Student: This site mixes greasy side chains with acidic ones and exposed backbone. How does a binder cover the oily parts without stranding polar groups that give up their water? The target is a DUF2726 domain-containing protein from Sphingomonadales, possibly just one domain of it.

Target sequence: MQGQFSSRALLNKSEAILFSALDKAVIARNPDWQVMAQVSLGEFLASPDKDAYFAVNSKRVDFALMDEHCRVVHAIEYQGTGHHQGSAAARDAVKKEALRKAGIGYHEVVAGHTTPSELRALVEKLVPAG

Starting minibinder: MTLQEEGRRFFRLIIVAQLEFRKSRLKRLAEKNGIEFDSDRLDRLLKRLQELAESEDASDEEFTEGHRDVVRELRRKREEIERERRRRRRR

Here is the predicted structure of the unmutated complex.
């Protein structure tokens, strides 16, 4: 049987709301910075070790904060609610270690629990005033 | 071109695409409020940045400078729209 393909939205409704809130908060804090959605580590990391690069290059982060030099400085992972919460972060220790080694901050926000005020506070902590 | 170089170039193209998205949102905001959206300078800056993103020879400094120019023009246009929104709300 031949495989079937169809298109889907990049972000579900909850993720789109978070992206819009992050984008608004980052622009308000420092308009020289930019929030990126669903970027692959291979797009913003480099390694002289080809095996290390291939171990992570296809892994993705939900959101990334990019500074005025076009470098990703922070990754923000979106966690779902309920009893399935948290297991994705544990399963991807290789991704977290690569980000840590690159000096990129790793942060989690929780669907339905992180308020707009908490999100703005996070952005003010991570993004310098512009 | 190495796989890492391809990743870097692709990242630059994604950056430009997201800046085009920001422009579209500003245009929509202006239209929603009946404000004329003159994007001539912004369009020229985005075209140049797209060319830098597609270039094998563009340095990180060249791309960063082009990116900064676009972001600052987006900021300027947003501030214009917000000033006009406030003026109209006072009437």
């Amino acid at each position: 049987m031949q495989g079937q393909f169809s298109s889907r939205a990049l972000l579900n409704k909850s993720e789109a709301i978070l992206f819009s809130a992050l984008d608004k908060a980052v622009i308000a804090r420092n308009p020289d910075w930019q929030v990126m959605a669903q970027v692959s580590l291979g797009e913003f990391l480099a390694s002289p070790d080809k095996d290390a690069y291939f171990a992570v290059n296809s892994k993705r982060v939900d959101f990334a904060l990019m500074d005025e030099h076009c470098r990703v400085v922070h990754a923000i992972e979106y966690q779902g609610t309920g009893h399935h919460q948290g297991s994705a972060a544990a399963r991807d220790a290789v991704k977290k270690e690569a980000l840590r080694k690159a000096g990129i901050g790793y942060h989690e926000v929780v669907a339905g629990h992180t308020t707009p005020s908490e999100l703005r506070a996070l952005v003010e902590k991570l993004v310098p005033a512009g | 071109m190495t796989l890492q170089e391809e990743g870097r170039r692709f990242f630059r193209l994604i950056i430009v695409a997201q800046l085009e998205f920001r422009k579209s949102r500003l245009k929509r905001l202006a239209e929603k409020n009946g404000i004329e959206f003159d994007s001539d300078r912004l369009d020229r800056l985005l075209k140049r940045l797209q060319e830098l993103a597609e270039s094998e020879d563009a340095s990180d400094e060249e791309f960063t400078e082009g990116h900064r120019d676009v972001v600052r023009e987006l900021r300027r246009k947003r501030e214009e729209i917000e000033r006009e929104r406030r003026r109209r709300r006072r009437r």

Tutor: Its first and third helices face that surface. Every structure and binding effect we discuss is a computed prediction, not a measurement.

Student: What does p.Gln4Glu do, near the start of the binder's first helix?

Tutor: Predicted affinity falls sharply. Gln4 lies against target Tyr53 and hydrogen-bonds to the backbone of Ser47, whereas the variant cannot be placed reliably. Glutamate has a similar shape but adds charge and lacks the amide's hydrogen-bond donor, either of which could explain the loss.

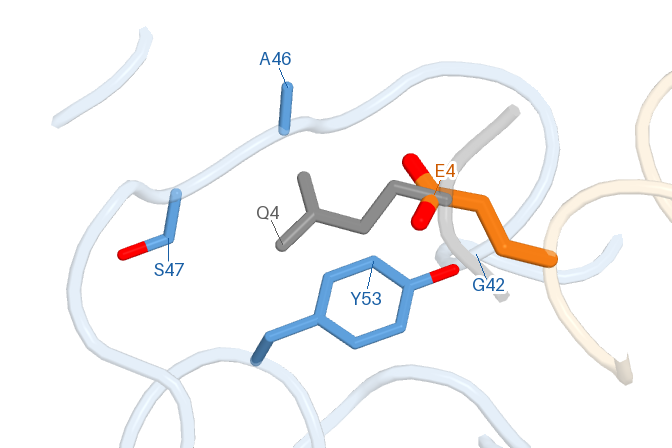
The p.Gln4Glu swap near target Ser47 and Tyr53, with the old side chain gray, the new one orange and target residues blue. These views use one predicted model apiece and draw its polar contacts as dashes; only those that persist from model to model count as bonds in the text.

Student: And p.Phe10Tyr, further along that helix?

Tutor: Predicted affinity is higher, making this the running best. Both rings rest against target Glu43, and the backbone of binder Ile15 gains a hydrogen bond to target Gln34. A hydroxyl may suit the acidic neighbor, though no direct bond shows that.

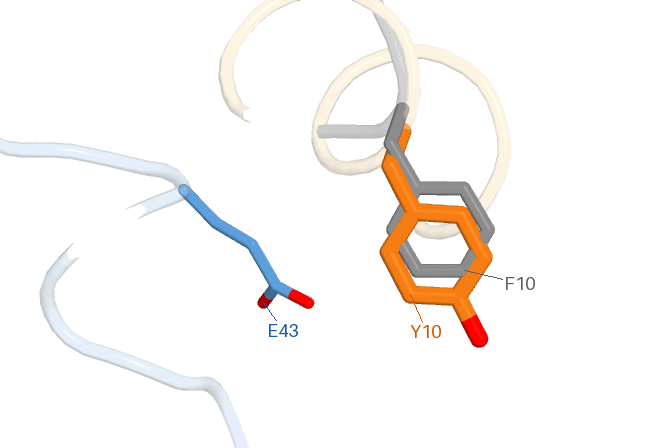
The p.Phe10Tyr swap beside target Glu43.

Student: What about p.His67Tyr, in the third helix?

Tutor: It is predicted to bind much more tightly and joins Tyr10 in the running best. Histidine hydrogen-bonds to target Gln34 and touches Met66 and Cys70. Tyrosine keeps the latter contacts, adds Glu68 and bonds to the backbone of Asp32 instead. Its longer side chain plausibly covers the greasy patch while reaching a polar partner. Binder Ile14 and Ile15 also gain contacts with target Val39 and Cys70, respectively.

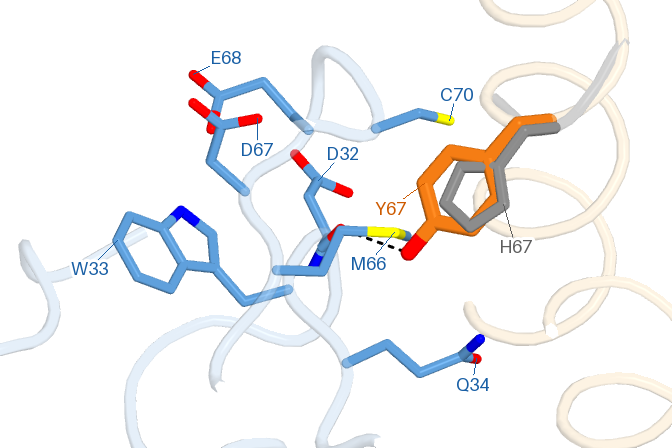
The p.His67Tyr swap among target Asp32, Gln34, Met66, Glu68 and Cys70.

Student: How does p.Leu3Pro/p.Arg68Lys/p.Arg90Ala compare?

Tutor: Predicted affinity is about the same, so the running best stands. Leu3 touches target Tyr53 and Phe54, while proline keeps only Phe54. Proline is often tolerated in a helix's first turn. Binder position 68 only grazes the target either way, and position 90 makes no lasting contact.

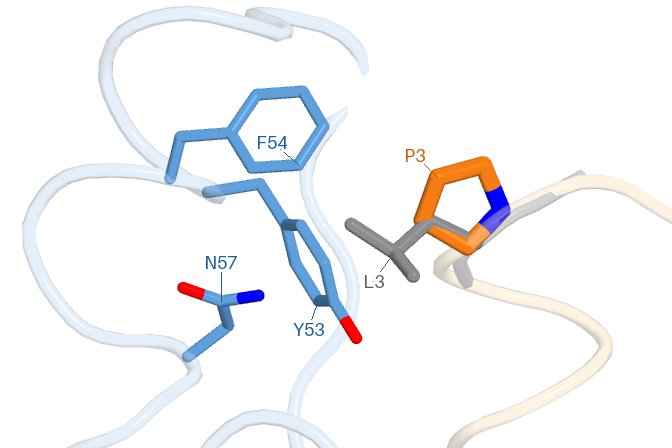
The p.Leu3Pro swap near target Tyr53 and Phe54.

Student: Does p.Arg75Lys, in the third helix, change anything?

Tutor: Predicted affinity holds steady, and the swap is not kept. Either side chain lies against target Pro31 and forms a salt bridge with Asp32, so either positive group seems adequate.

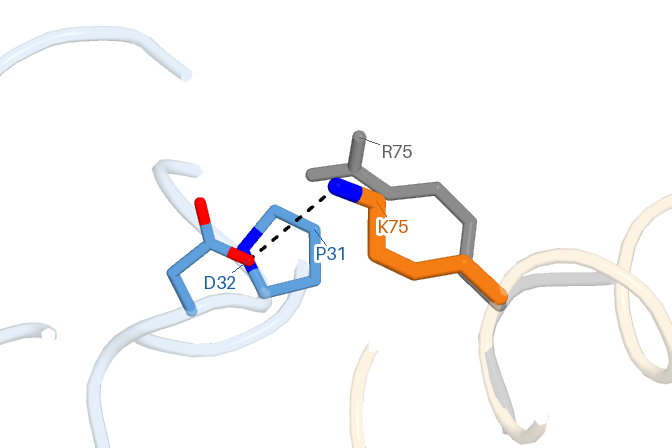
The p.Arg75Lys swap beside target Pro31 and Asp32.

Student: What happens with p.Gln4Leu/p.Phe21Met/p.Thr64Gln?

Tutor: Predicted affinity is far lower, and no dependable binding arrangement emerges. In the running best, Phe21 only brushes target Phe19, while Thr64 touches His69 and bonds to its backbone. Leucine cannot reproduce Gln4's side-chain bond to target Ser47, which makes it a suspect, but the other swaps could contribute.

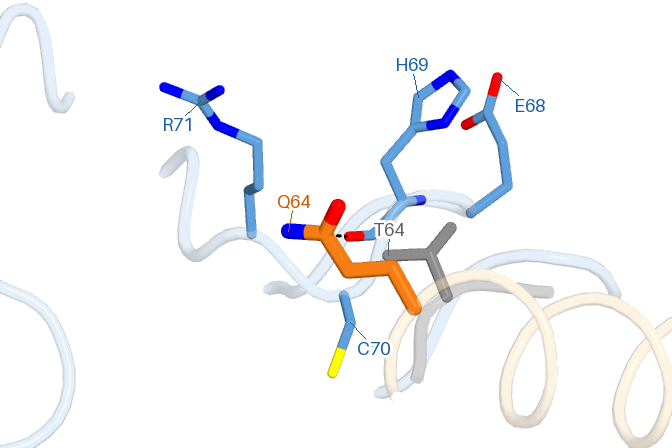
The p.Thr64Gln swap near target Glu68, His69 and Cys70.

Student: And p.Arg68Lys alone?

Tutor: There is no real change in predicted affinity, so arginine stays. Lysine sits more fully against target Glu68, but neither forms a salt bridge there. This looks like a permissive edge position.

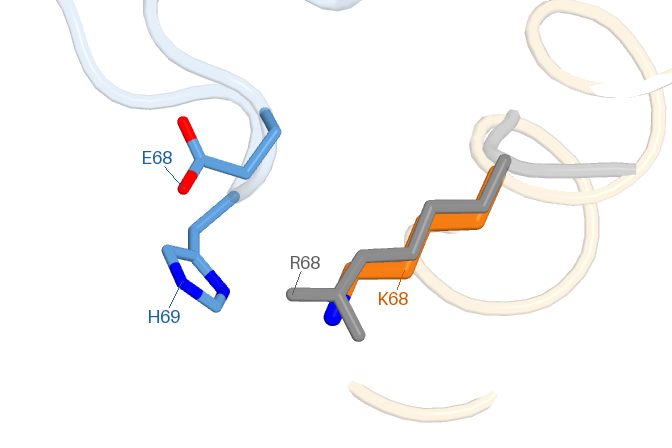
The p.Arg68Lys swap near target Glu68 and His69.

Student: What does p.Ile15Thr/p.Tyr67Phe/p.Arg68Lys give?

Tutor: A design predicted to bind much more weakly. Ile15 touches target Met36, Met66 and Cys70, but threonine keeps only Met66, and the backbone bond to Gln34 goes. Phe67 retains the ring contacts but has no hydroxyl for the backbone of target Asp32. Lys68 gains a bond to target His69 and is neutral alone, so suspicion falls on the other two swaps, without separating them.

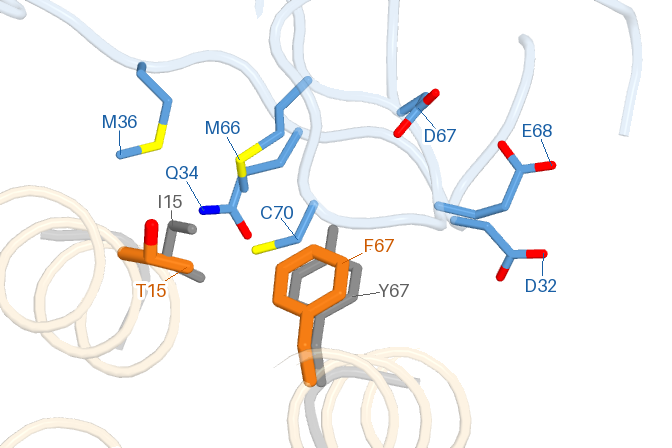
The p.Tyr67Phe and p.Ile15Thr swaps near target Asp32, Gln34, Met36, Met66 and Cys70.

Student: How about p.Gly7Asn/p.Arg22Tyr/p.Val71His, spanning both helices?

Tutor: Predicted affinity falls. Gly7 hardly meets the target, while asparagine bonds to Tyr53. Tyr22 trades arginine's contact with target Ile27 and bond to the Pro31 backbone for a bond to Asp23. His71 keeps valine's contact with target Asp32 and adds bonds to Pro31 and Gln34. Meanwhile, binder Ile14 loses target Val39, and Ile15 loses Cys70 and its bond to Gln34. The new polar contacts may come at the expense of the central fit.

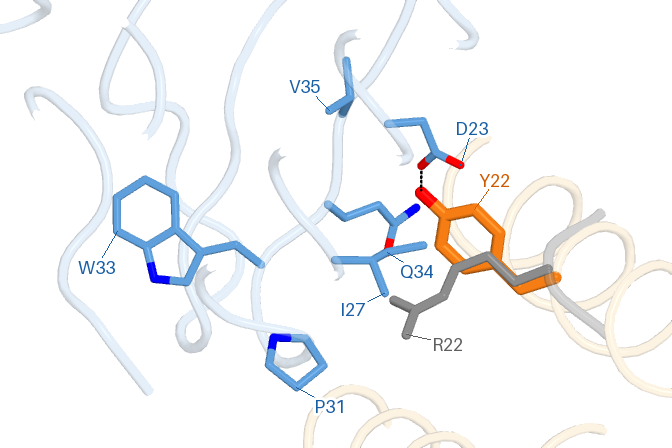
The p.Arg22Tyr swap near target Asp23, Ile27, Pro31 and Gln34.

Student: What of p.Ile15Val, in the middle of the first helix?

Tutor: Predicted affinity is essentially unchanged, and Ile15 remains. Valine loses target Met36 and Cys70 but keeps Met66 and the backbone bond to Gln34. Those lost contacts therefore seem dispensable. Valine also resembles threonine in size, so any harm from Thr15 may reflect its polarity.

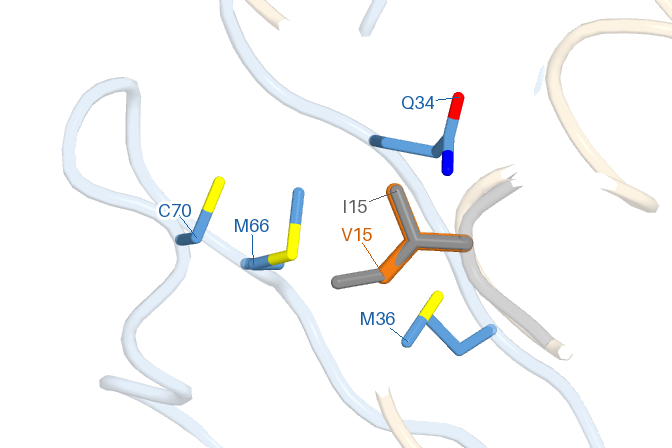
The p.Ile15Val swap near target Gln34, Met36, Met66 and Cys70.

Student: And p.Leu3Pro/p.Ile14Met/p.Arg75Lys?

Tutor: Predicted affinity rises, and all three swaps enter the running best. Pro3 keeps target Phe54 but not Tyr53, and Lys75 preserves the salt bridge to Asp32. Met14 retains isoleucine's contact with target Val39 but gives up Met36, which binder Gln18 now touches. The other two swaps appeared in neutral designs, hinting at flexible methionine, but it is not isolated and the contacts don't clearly explain the gain.

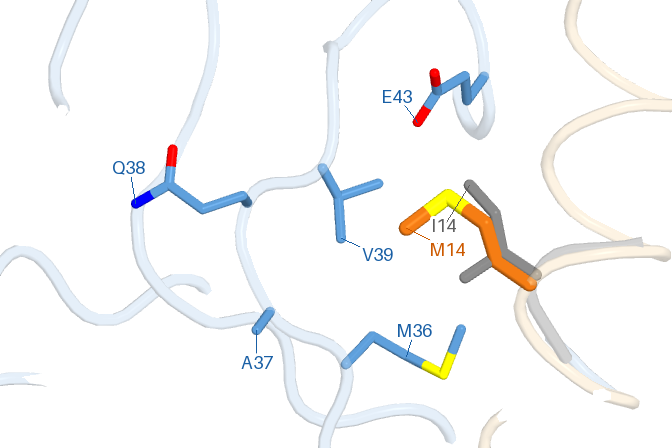
The p.Ile14Met swap near target Met36, Val39 and Glu43.

Student: What comes of p.Phe11Ile/p.Met14Tyr/p.Tyr67Trp?

Tutor: Predicted affinity drops steeply, with no trustworthy placement of the binder. Phe11 normally nestles among target Met36, Val39, Glu43, Phe44, Met66 and Val72, and isoleucine may underfill that space. Tyr14 could crowd target Val39, while Trp67 lacks the hydroxyl that reaches Asp32. Any of these could be responsible.

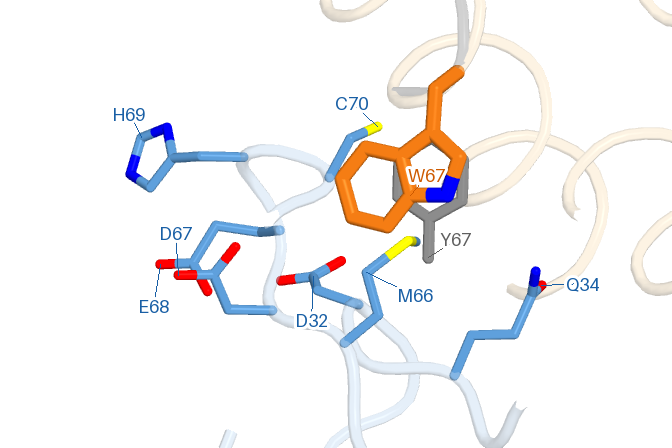
The p.Tyr67Trp swap, laid onto the earlier design's pose, near target Asp32, Gln34, Met66 and Cys70.

Student: And p.Gly7Tyr/p.Ile15Thr/p.Leu19Arg, all in the first helix?

Tutor: That design is predicted to bind far more weakly. Where glycine only skims the surface, Tyr7 bonds to the backbone of target Gln38 and Ser40. Arg19 replaces leucine's contact with target Gln34 with bonds to it and to the backbone of Pro31 and Trp33. But Thr15 scarcely reaches the methionines, and binder Pro3 and Gln4 lose their hold on target Phe54, Tyr53 and Ser47. The bulkier residues may push the helix out of place.

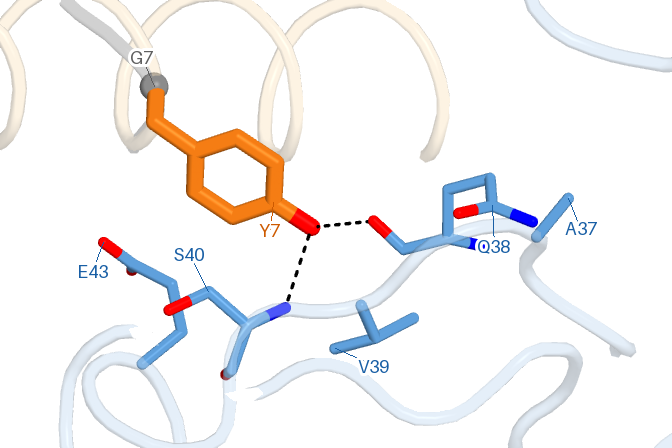
The p.Gly7Tyr swap near target Gln38, Val39, Ser40 and Glu43, with the old binder laid onto the new pose.

Student: What does p.Gln4Leu/p.Tyr10Phe/p.Tyr67Phe do?

Tutor: Predicted affinity is much lower, and the model finds no convincing complex. Each swap removes a polar group: the amide that bonds to target Ser47, the hydroxyl near Glu43 and the hydroxyl that bonds to Asp32. Greasiness alone seems insufficient, though the blame cannot be divided.

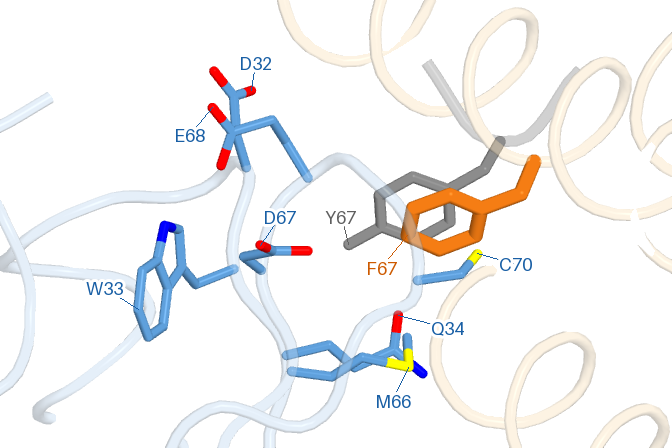
The p.Tyr67Phe swap near target Asp32, Met66, Glu68 and Cys70.

Student: How does p.Lys27Arg fare, further down the first helix?

Tutor: Predicted affinity stays level, and the running best is unchanged. Neither residue has a persistent target contact, and the charge is conserved.

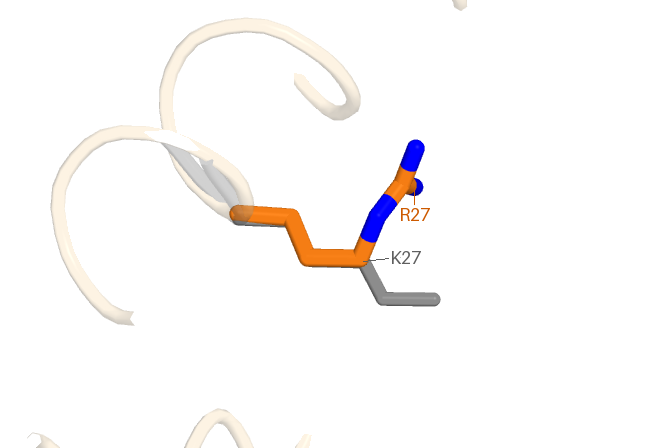
The p.Lys27Arg swap, with no target residue close enough to be drawn.

Student: And p.Tyr10Thr?

Tutor: It is predicted to bind about as tightly, so Tyr10 stays. Threonine still touches target Glu43, suggesting that the ring is unnecessary. Both residues have a hydroxyl that phenylalanine lacks, which fits a preference for some polarity here.

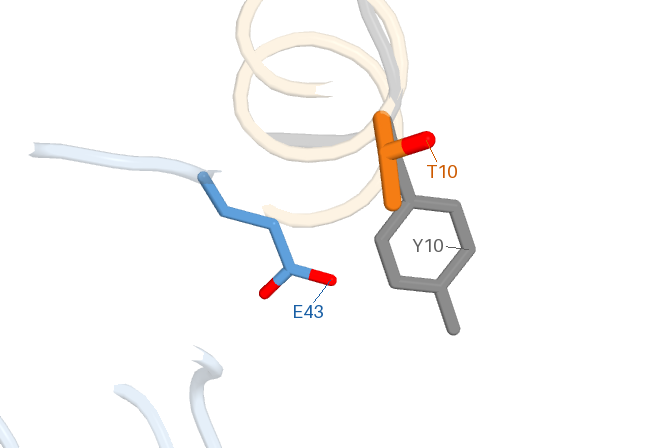
The p.Tyr10Thr swap beside target Glu43.

Student: What about p.Val71Ala, in the third helix?

Tutor: Predicted affinity hardly moves, and valine is retained. Valine rests against target Asp32, whereas alanine only grazes it and Pro31. Binder Tyr67 now leans on Asp32, and Lys75 loses its salt bridge, so that charge pair appears optional.

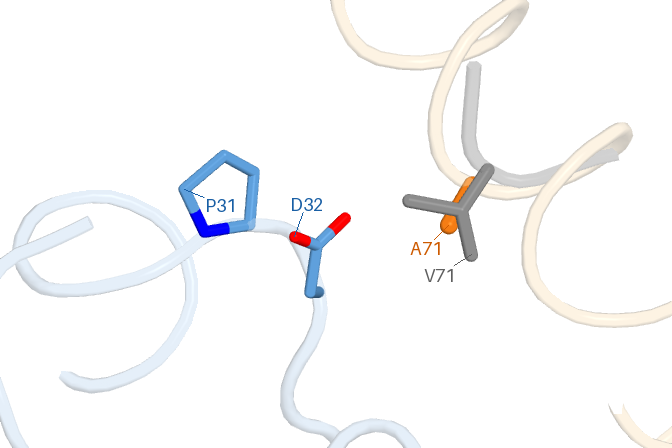
The p.Val71Ala swap near target Pro31 and Asp32.

Student: And p.Gln4Asp/p.Ile15Val/p.Val71Ser?

Tutor: Predicted affinity is lower. Asp4 still touches target Tyr53 but loses the bond to Ser47. Val15 keeps both methionines, though not Cys70. Ser71 replaces valine's packing with bonds to target Asp32 and the Pro31 backbone, while Lys75's salt bridge disappears. Val15 is neutral alone and Glu4 is damaging, so I suspect Asp4, without excluding Ser71.

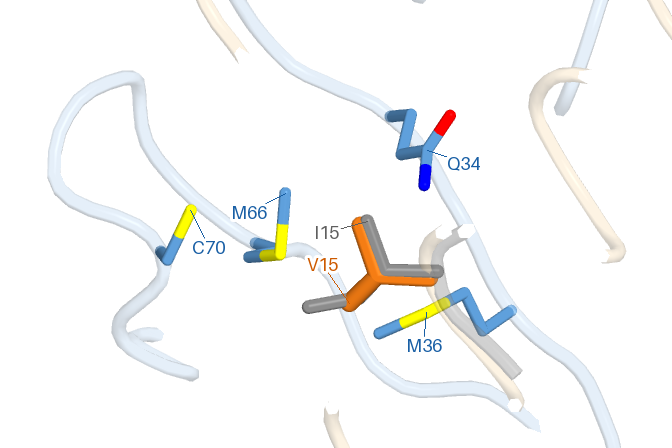
The p.Ile15Val swap near target Gln34, Met36, Met66 and Cys70.

Student: Which design is best overall?

Tutor: The one carrying p.Leu3Pro/p.Phe10Tyr/p.Ile14Met/p.His67Tyr/p.Arg75Lys. Its predicted affinity is far higher than the starting design's, and its interface is modelled with confidence.

Final sequence: MTPQEEGRRYFRLMIVAQLEFRKSRLKRLAEKNGIEFDSDRLDRLLKRLQELAESEDASDEEFTEGYRDVVRELKRKREEIERERRRRRRR

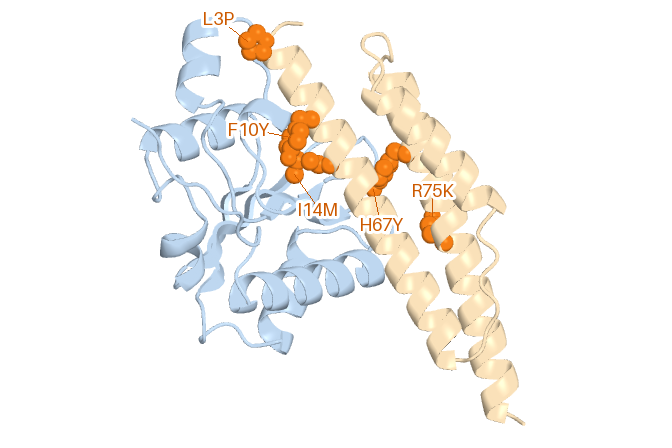
The whole final complex, with the target pale blue, the binder pale orange and side chains that differ from the start as orange spheres.

Student: So what does this target want from a binder?

Tutor: The predictions favor a greasy center held by well-placed polar groups. Binder Phe11 and a nonpolar residue at 15, isoleucine or valine, cover the patch around target Met36 and Met66, with Met14 against Val39. Phe11's importance is inferred mainly from its contacts. The clearest preferences come from single swaps: neutral Gln4, bonding to the backbone of target Ser47, and Tyr67, covering Met66 and Cys70 while reaching the backbone of Asp32.

Beside target Glu43, binder position 10 takes tyrosine or threonine. Positions 27, 68 and 75 accept either lysine or arginine, and 71 accepts valine or alanine.

The predictions argue against an acid at binder position 4. Less certainly, because these swaps come in combinations, they disfavor leucine there, threonine at 15, bulk at 7 and losing the hydroxyl at 67. Avoid adding hydrogen bonds that cost the binder its existing fit.